Researcher: The target is a fungal specific transcription factor from leotiomyceta, possibly just one domain of it.

Target sequence: MASYISPVLPTGTSVDPRAVAFFDTFYRTSDTPTAHGQYAKLFLPDATLIMASKKAAGFDQILALRQGMWAAVAARSHTVSKIFPFGSDSNEFMLYGTVKYTSKTGQDSSKEWAAHAELVEDASGELKLPFYQVYLDTAAPAS

Starting minibinder: QDYVKALLKLIEYFLKNMNFSEEEKKKLREFYKKFEKAEKDDSEDFEEAFEEFMQFMMRNFMQ

The predicted pose of the binder on its target:
Amino acid sequence: MASYISPVLPTGTSVDPRAVAFFDTFYRTSDTPTAHGQYAKLFLPDATLIMASKKAAGFDQILALRQGMWAAVAARSHTVSKIFPFGSDSNEFMLYGTVKYTSKTGQDSSKEWAAHAELVEDASGELKLPFYQVYLDTAAPAS
Amino acid sequence: QDYVKALLKLIEYFLKNMNFSEEEKKKLREFYKKFEKAEKDDSEDFEEAFEEFMQFMMRNFMQ
Repeated sequence: MASYISPVLPTGTSVDPRAVAFFDTFYRTSDTPTAHGQYAKLFLPDATLIMASKKAAGFDQILALRQGMWAAVAARSHTVSKIFPFGSDSNEFMLYGTVKYTSKTGQDSSKEWAAHAELVEDASGELKLPFYQVYLDTAAPAS
Repeated sequence: QDYVKALLKLIEYFLKNMNFSEEEKKKLREFYKKFEKAEKDDSEDFEEAFEEFMQFMMRNFMQ
């Protein structure tokens, strides 16, 4: 399968290729409208997901937050500009890029984002997120 | 009509499973009542309520 993301990686600091492959799957899954369960399973069962002002802890809340992310959105497409490991072969990362949306009412939008991610192997040897936080200017001062 | 029923179930799901503030829950319950009314009497208010709901969701869940 062709890669989904084409991030710039650092020179002089090694990035585990398995981590890059994980993020490729993660953003491909994130941008797939129907892949709610698949998205939630990329996290450990007790993981923390923070999407700007919204926090989700554990599978049920992550699955619900994932569905909320698509309630008003018809399409979204992440571009990952750079991946910054916290040292050579680190399991901790900062990432940044852009995301394009098309709302279900047909309006297009684009936002810049940054993220803090941690990766670990689960019992089966697969990489999972115990933690993922997106920093995004939501521009929503009142509820 | 089936679309409205799907919205009602989605809001119920969010209220049950999401970690919302009390203010956000209040707004979701208000949308629920508006959509419930629109299902029963095809109120002209559905389109306005749907647009407000979409803006609420975009504001709270955009990434």

Modeller: All structures and binding outcomes here are computed predictions, not measurements.

Researcher: What happens with L to F at binder position 10 and F to Y at position 20?

Modeller: The predicted effect is negative, so the start remains the reference. L10, in the first helix, grazes target A71, and F20, in the following loop, rests against target K54. The mutant cannot be placed reliably on the target, so the contacts don't show which mutation is responsible.

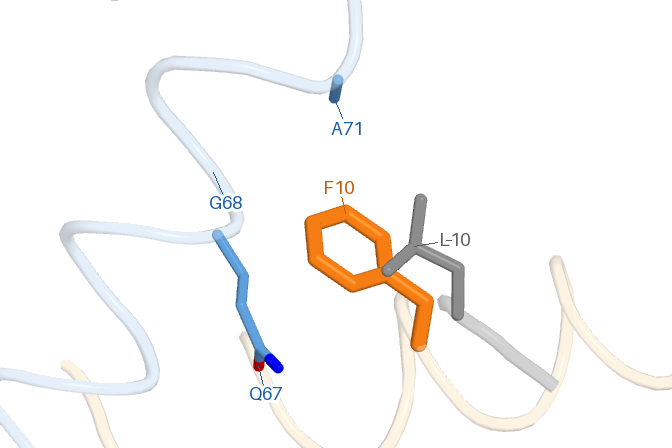
L to F at position 10 near target Q67, G68 and A71, with the old side chain gray, the new one orange and target residues blue. Dashes in these pictures mark polar contacts in a single prediction; some don't hold up in repeat predictions, and the text doesn't count them.

Researcher: And R to K at position 59, in the third helix?

Modeller: The score is essentially unchanged, and the reference stays. Both side chains are positively charged, and neither makes lasting contact with the target.

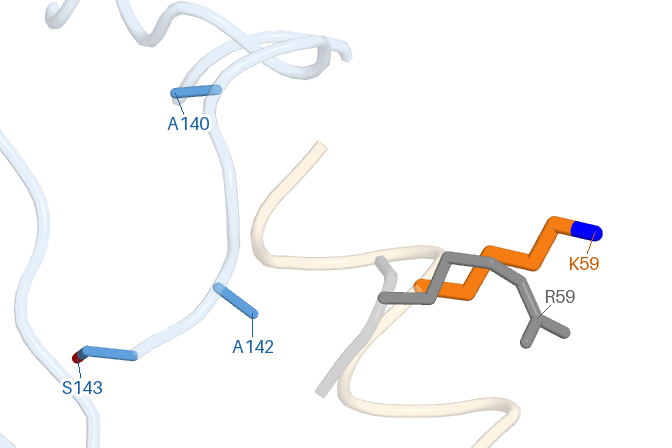
R to K at position 59, with target A140, A142 and S143.

Researcher: What about M to L at position 18 with Q to Y at position 63?

Modeller: This design is superior by the score and becomes the reference. L18, just after the first helix, keeps methionine's contacts with target A64 and L65. At the binder's C-terminus, Q63 touches target M51, H78 and V134 and hydrogen-bonds to H78, whereas Y63 lies against M51 and M69. An aromatic ring beside methionines may be worth more than the lost bond, though the two mutations can't be separated. Binder N17 also gains target A64, and binder M54 gains K104.

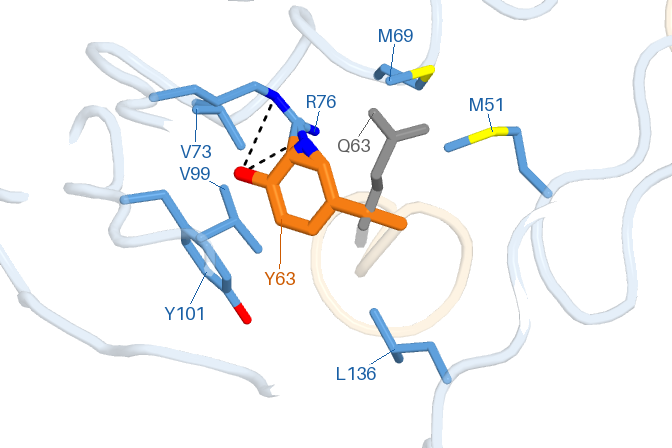
Q to Y at position 63, with target M51, M69 and Y101.

Researcher: How does E to P at position 24 fare with M to F at position 62?

Modeller: The predicted effect is neutral, so neither is kept. Proline removes the salt bridge from E24, in the second helix, to target K54. In the tail, M62 only brushes target Y101, K111 and L136, while F62 settles against M69 and V73. Binder N17 loses target A64. Either the new hydrophobic contact offsets the losses, or neither mutation matters much.

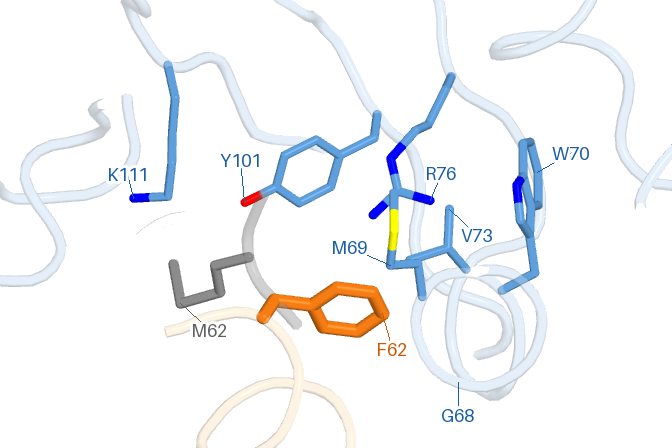
M to F at position 62, with target M69, V73 and Y101.

Researcher: Take Y to Q at position 13 and L to K at position 18.

Modeller: That is far inferior by the score and is dropped. In the reference, first-helix Y13 covers target A64 and Q67, and L18 covers A64 and L65. The mutant has no dependable placement. A charged lysine on that nonpolar patch is a plausible cause, but losing the ring could contribute.

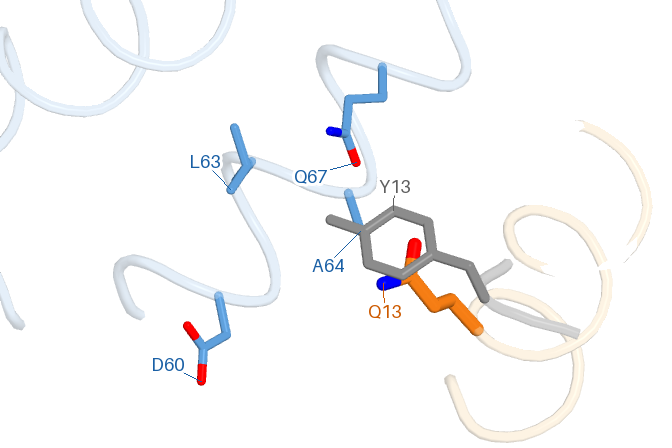
Y to Q at position 13, with target A64 and Q67.

Researcher: What does M to V at position 54 do?

Modeller: Its predicted effect is negative, and methionine stays. From the third helix, M54 reaches target A72 and K104, while valine touches A72 and T105. Binder M57 shifts from target A71 to A72, and binder F50 picks up K104 and T105. The short, branched side chain may seat this helix differently, at a cost in this design.

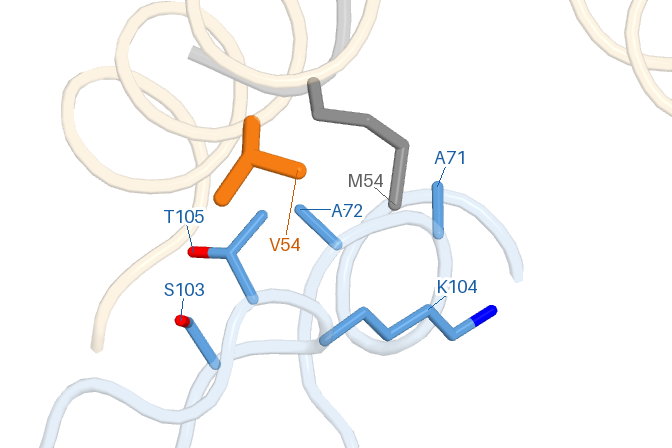
M to V at position 54, with target A72, K104 and T105.

Researcher: And F to T at position 14 together with Y to I at position 63?

Modeller: The predicted effect is strongly negative, so the reference holds. F14, in the first helix, lies over target Q67, G68 and A71, and Y63 meets M51 and M69. With both rings gone, no trustworthy binding arrangement emerges. Lost hydrophobic surface may explain it, but I can't apportion the loss.

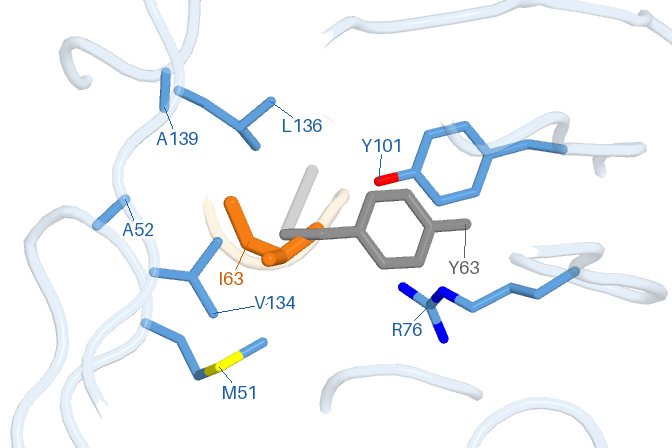
Y to I at position 63, with target M51, Y101 and L136.

Researcher: What comes of Y to R at position 13 and N to Y at position 17?

Modeller: The predicted effect is positive, making this the reference. Both sit in the first helix, facing a target helix. Y13 leans on target A64 and Q67, whereas R13 hydrogen-bonds to Q67 and the backbone of D60. N17 touches only A64, but Y17 spreads across D60, Q61 and A64. Binder L10 also takes over the Q67 contact from F14. Arginine's reach and tyrosine's broad face seem to suit this partly polar surface, though neither is tested alone.

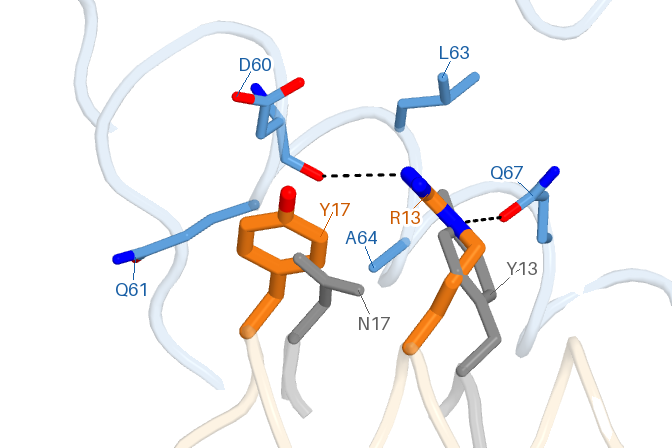
Y to R at position 13 and N to Y at position 17, with target D60, Q61, A64 and Q67.

Researcher: What about F to L at position 14?

Modeller: By the score it is superior, and the reference now carries L14. The phenylalanine rests on target G68, while leucine only skims A64 and G68. These contacts don't explain the gain. Perhaps a smaller side chain that is still hydrophobic fits more easily between the helices.

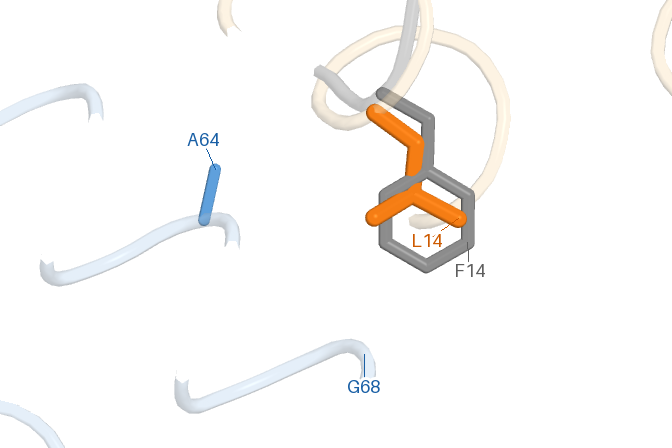
F to L at position 14, with target A64 and G68.

Researcher: And M to A at position 62?

Modeller: The score stays about level, so M62 remains. Alanine keeps the contact and backbone hydrogen bond with target Y101 but loses K111, and binder Y63 loses its own backbone bond to Y101. A long side chain appears dispensable at this tail position.

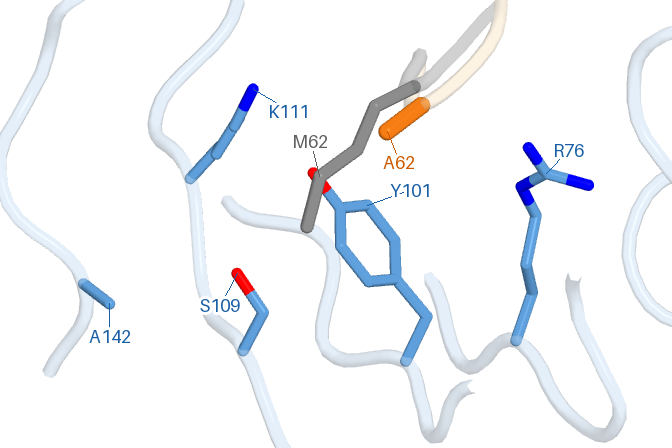
M to A at position 62, with target Y101 and K111.

Researcher: How about F to W at position 53 with M to V at position 54?

Modeller: The predicted effect is about nil, and the reference is unchanged. In the third helix, F53 has no persistent target contact, but the larger tryptophan reaches A71. Valine exchanges methionine's contacts with target A71 and A72 for A72 and T105. Binder M57 again slides from A71 to A72, while L10 gains A71 and F50 gains K104. Tryptophan may compensate for valine, although the reference also differs from the one in which valine appears alone.

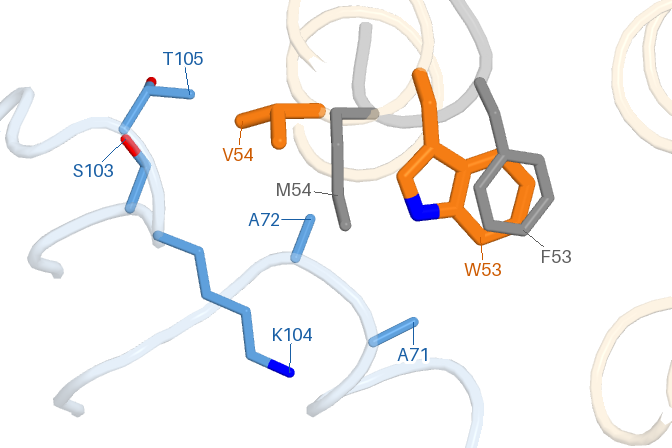
F to W at position 53 and M to V at position 54, with target A71, A72 and T105.

Researcher: Consider M to Y at position 57 and Y to S at position 63.

Modeller: The design is far inferior by the score, has no reliable docked position, and is discarded. M57, in the third helix, lies on target G68 and A71. Y63 nestles among M51, A52 and M69, with hydrogen bonds involving the backbone to M51, R76 and Y101. Serine is too small to replace that ring, and tyrosine at 57 could crowd the target helix. Either might account for the loss.

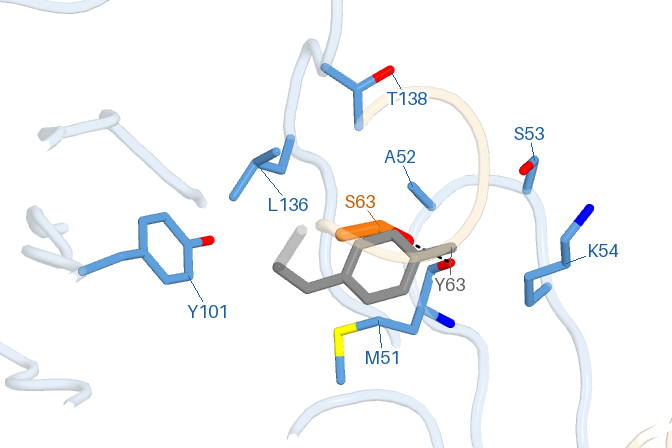
Y to S at position 63, with target M51, A52 and Y101.

Researcher: What follows from E to D at position 44 plus M to A at position 62?

Modeller: There is no real change in the score, and neither is carried forward. Position 44, in the third helix, stays clear of the target with either acid. A62 still touches target Y101, but its backbone hydrogen bond goes to K111 instead of Y101. Again, methionine's length seems to matter little.

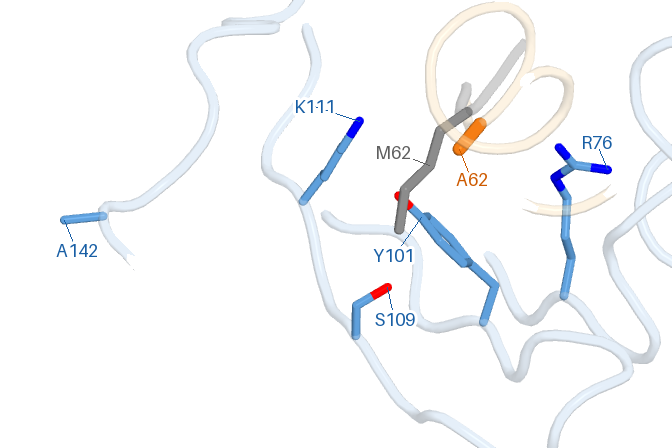
M to A at position 62, with target Y101 and K111.

Researcher: And L to M at position 10?

Modeller: The predicted effect is strongly negative, so leucine stays. L10 sits against target Q67, whereas methionine touches A71 instead, and binder Y63 gains L136. That modest shift hardly explains so large a drop. Leucine's branched shape may help position the first helix, which would also fit the earlier design with phenylalanine here.

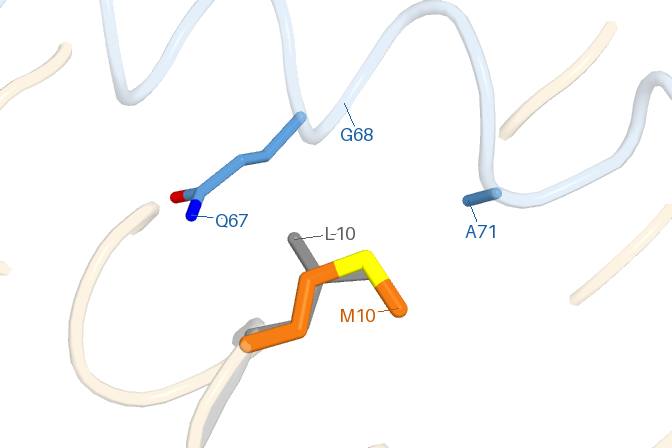
L to M at position 10, with target Q67, G68 and A71.

Researcher: What about F to L at position 20 and K to E at position 40?

Modeller: Superior by the score, this design becomes the reference. Loop residue F20 presses against target K54, which leucine merely brushes. Position 40, in the second helix, reverses charge but has no stable target contact either way. Binder N60 gains a backbone hydrogen bond to target K54. Binder M62 gains V73 and trades its side-chain contact with K111 for a backbone bond, while F61 loses M69 and a backbone bond to R76. The smaller leucine may let the tail resettle, but the charge change could also contribute.

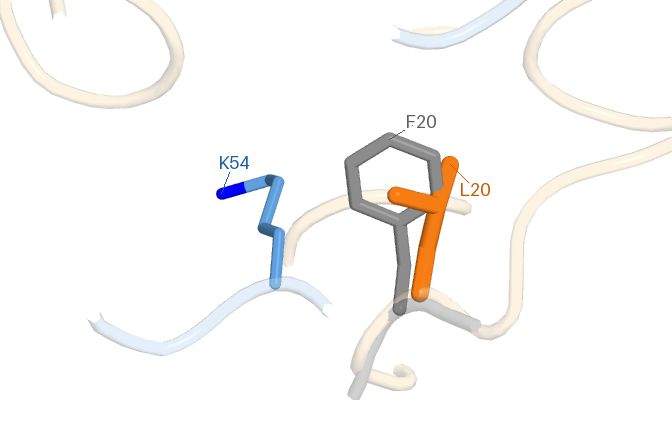
F to L at position 20, with target K54.

Researcher: And F to Q at position 61 with Y to V at position 63?

Modeller: Here the predicted effect is strongly negative, and the reference stands. F61, in the third helix, lies against target K54, L65 and G68, but glutamine holds no contact. Y63 touches M51, A52, K54, M69 and L136 and hydrogen-bonds to K54 and, through its backbone, R76. Valine only grazes K111. Binder M62 also loses Y101 and its bond to K111. New contacts from binder F53, M54 and M58 apparently can't replace the two aromatic anchors.

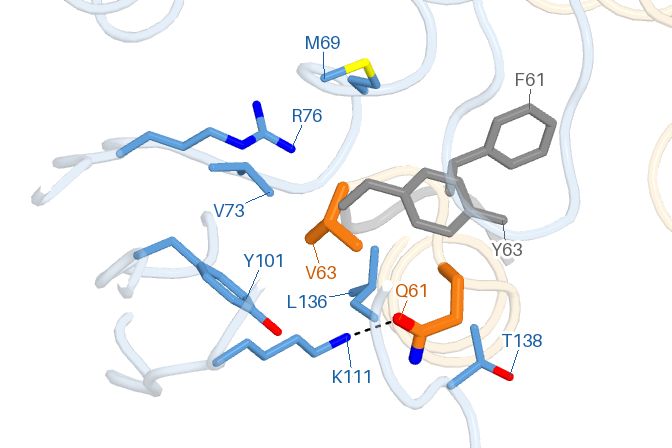
F to Q at position 61 and Y to V at position 63, with target M69, K111 and L136.

Researcher: Which design is best overall?

Modeller: The one carrying R13, L14, Y17, L18, L20, E40 and Y63. It is far superior to the start by the score, with a confidently predicted interface.

Final sequence: QDYVKALLKLIERLLKYLNLSEEEKKKLREFYKKFEKAEEDDSEDFEEAFEEFMQFMMRNFMY

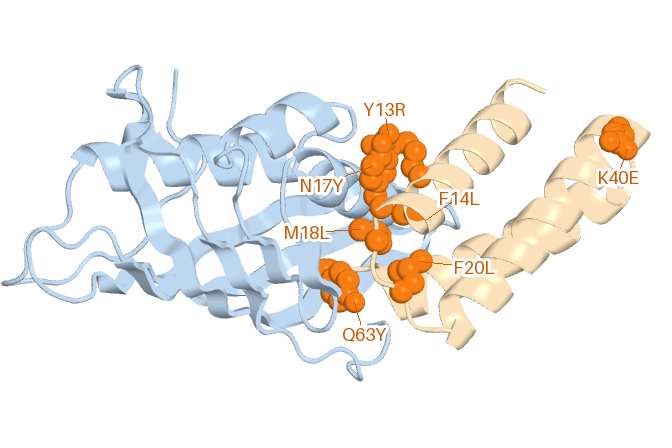
The final complex, with the target pale blue, the binder pale orange and side chains that differ from the start as orange spheres.

Researcher: So what does this target want from a binder?

Modeller: The predictions favor covering its helix from D60 to A71. On the binder's first helix and the adjoining loop, that means leucines at 10, 14 and 18, a long hydrogen-bond donor at 13 for target Q67, and an aromatic ring at 17 over target D60, Q61 and A64. From the third helix, methionines at 54, 57 and 58 cover target G68, A71 and A72.

They also favor aromatic residues at 61 and 63, with F61 on target K54, L65 and G68, and Y63 among M51, A52, M69 and L136. Binder E24 pairs with target K54, though that bridge may be dispensable. Position 62 tolerates alanine or phenylalanine, and 44 and 59 accept conservative swaps.

The clearest mutation to avoid is methionine at 10, followed by valine on its own at 54. The predictions also disfavor smaller, nonaromatic residues at 63, polar ones at 14 or 61, lysine at 18, glutamine at 13, phenylalanine at 10 and tyrosine at 20 or 57, but each of those warnings rests on paired mutations.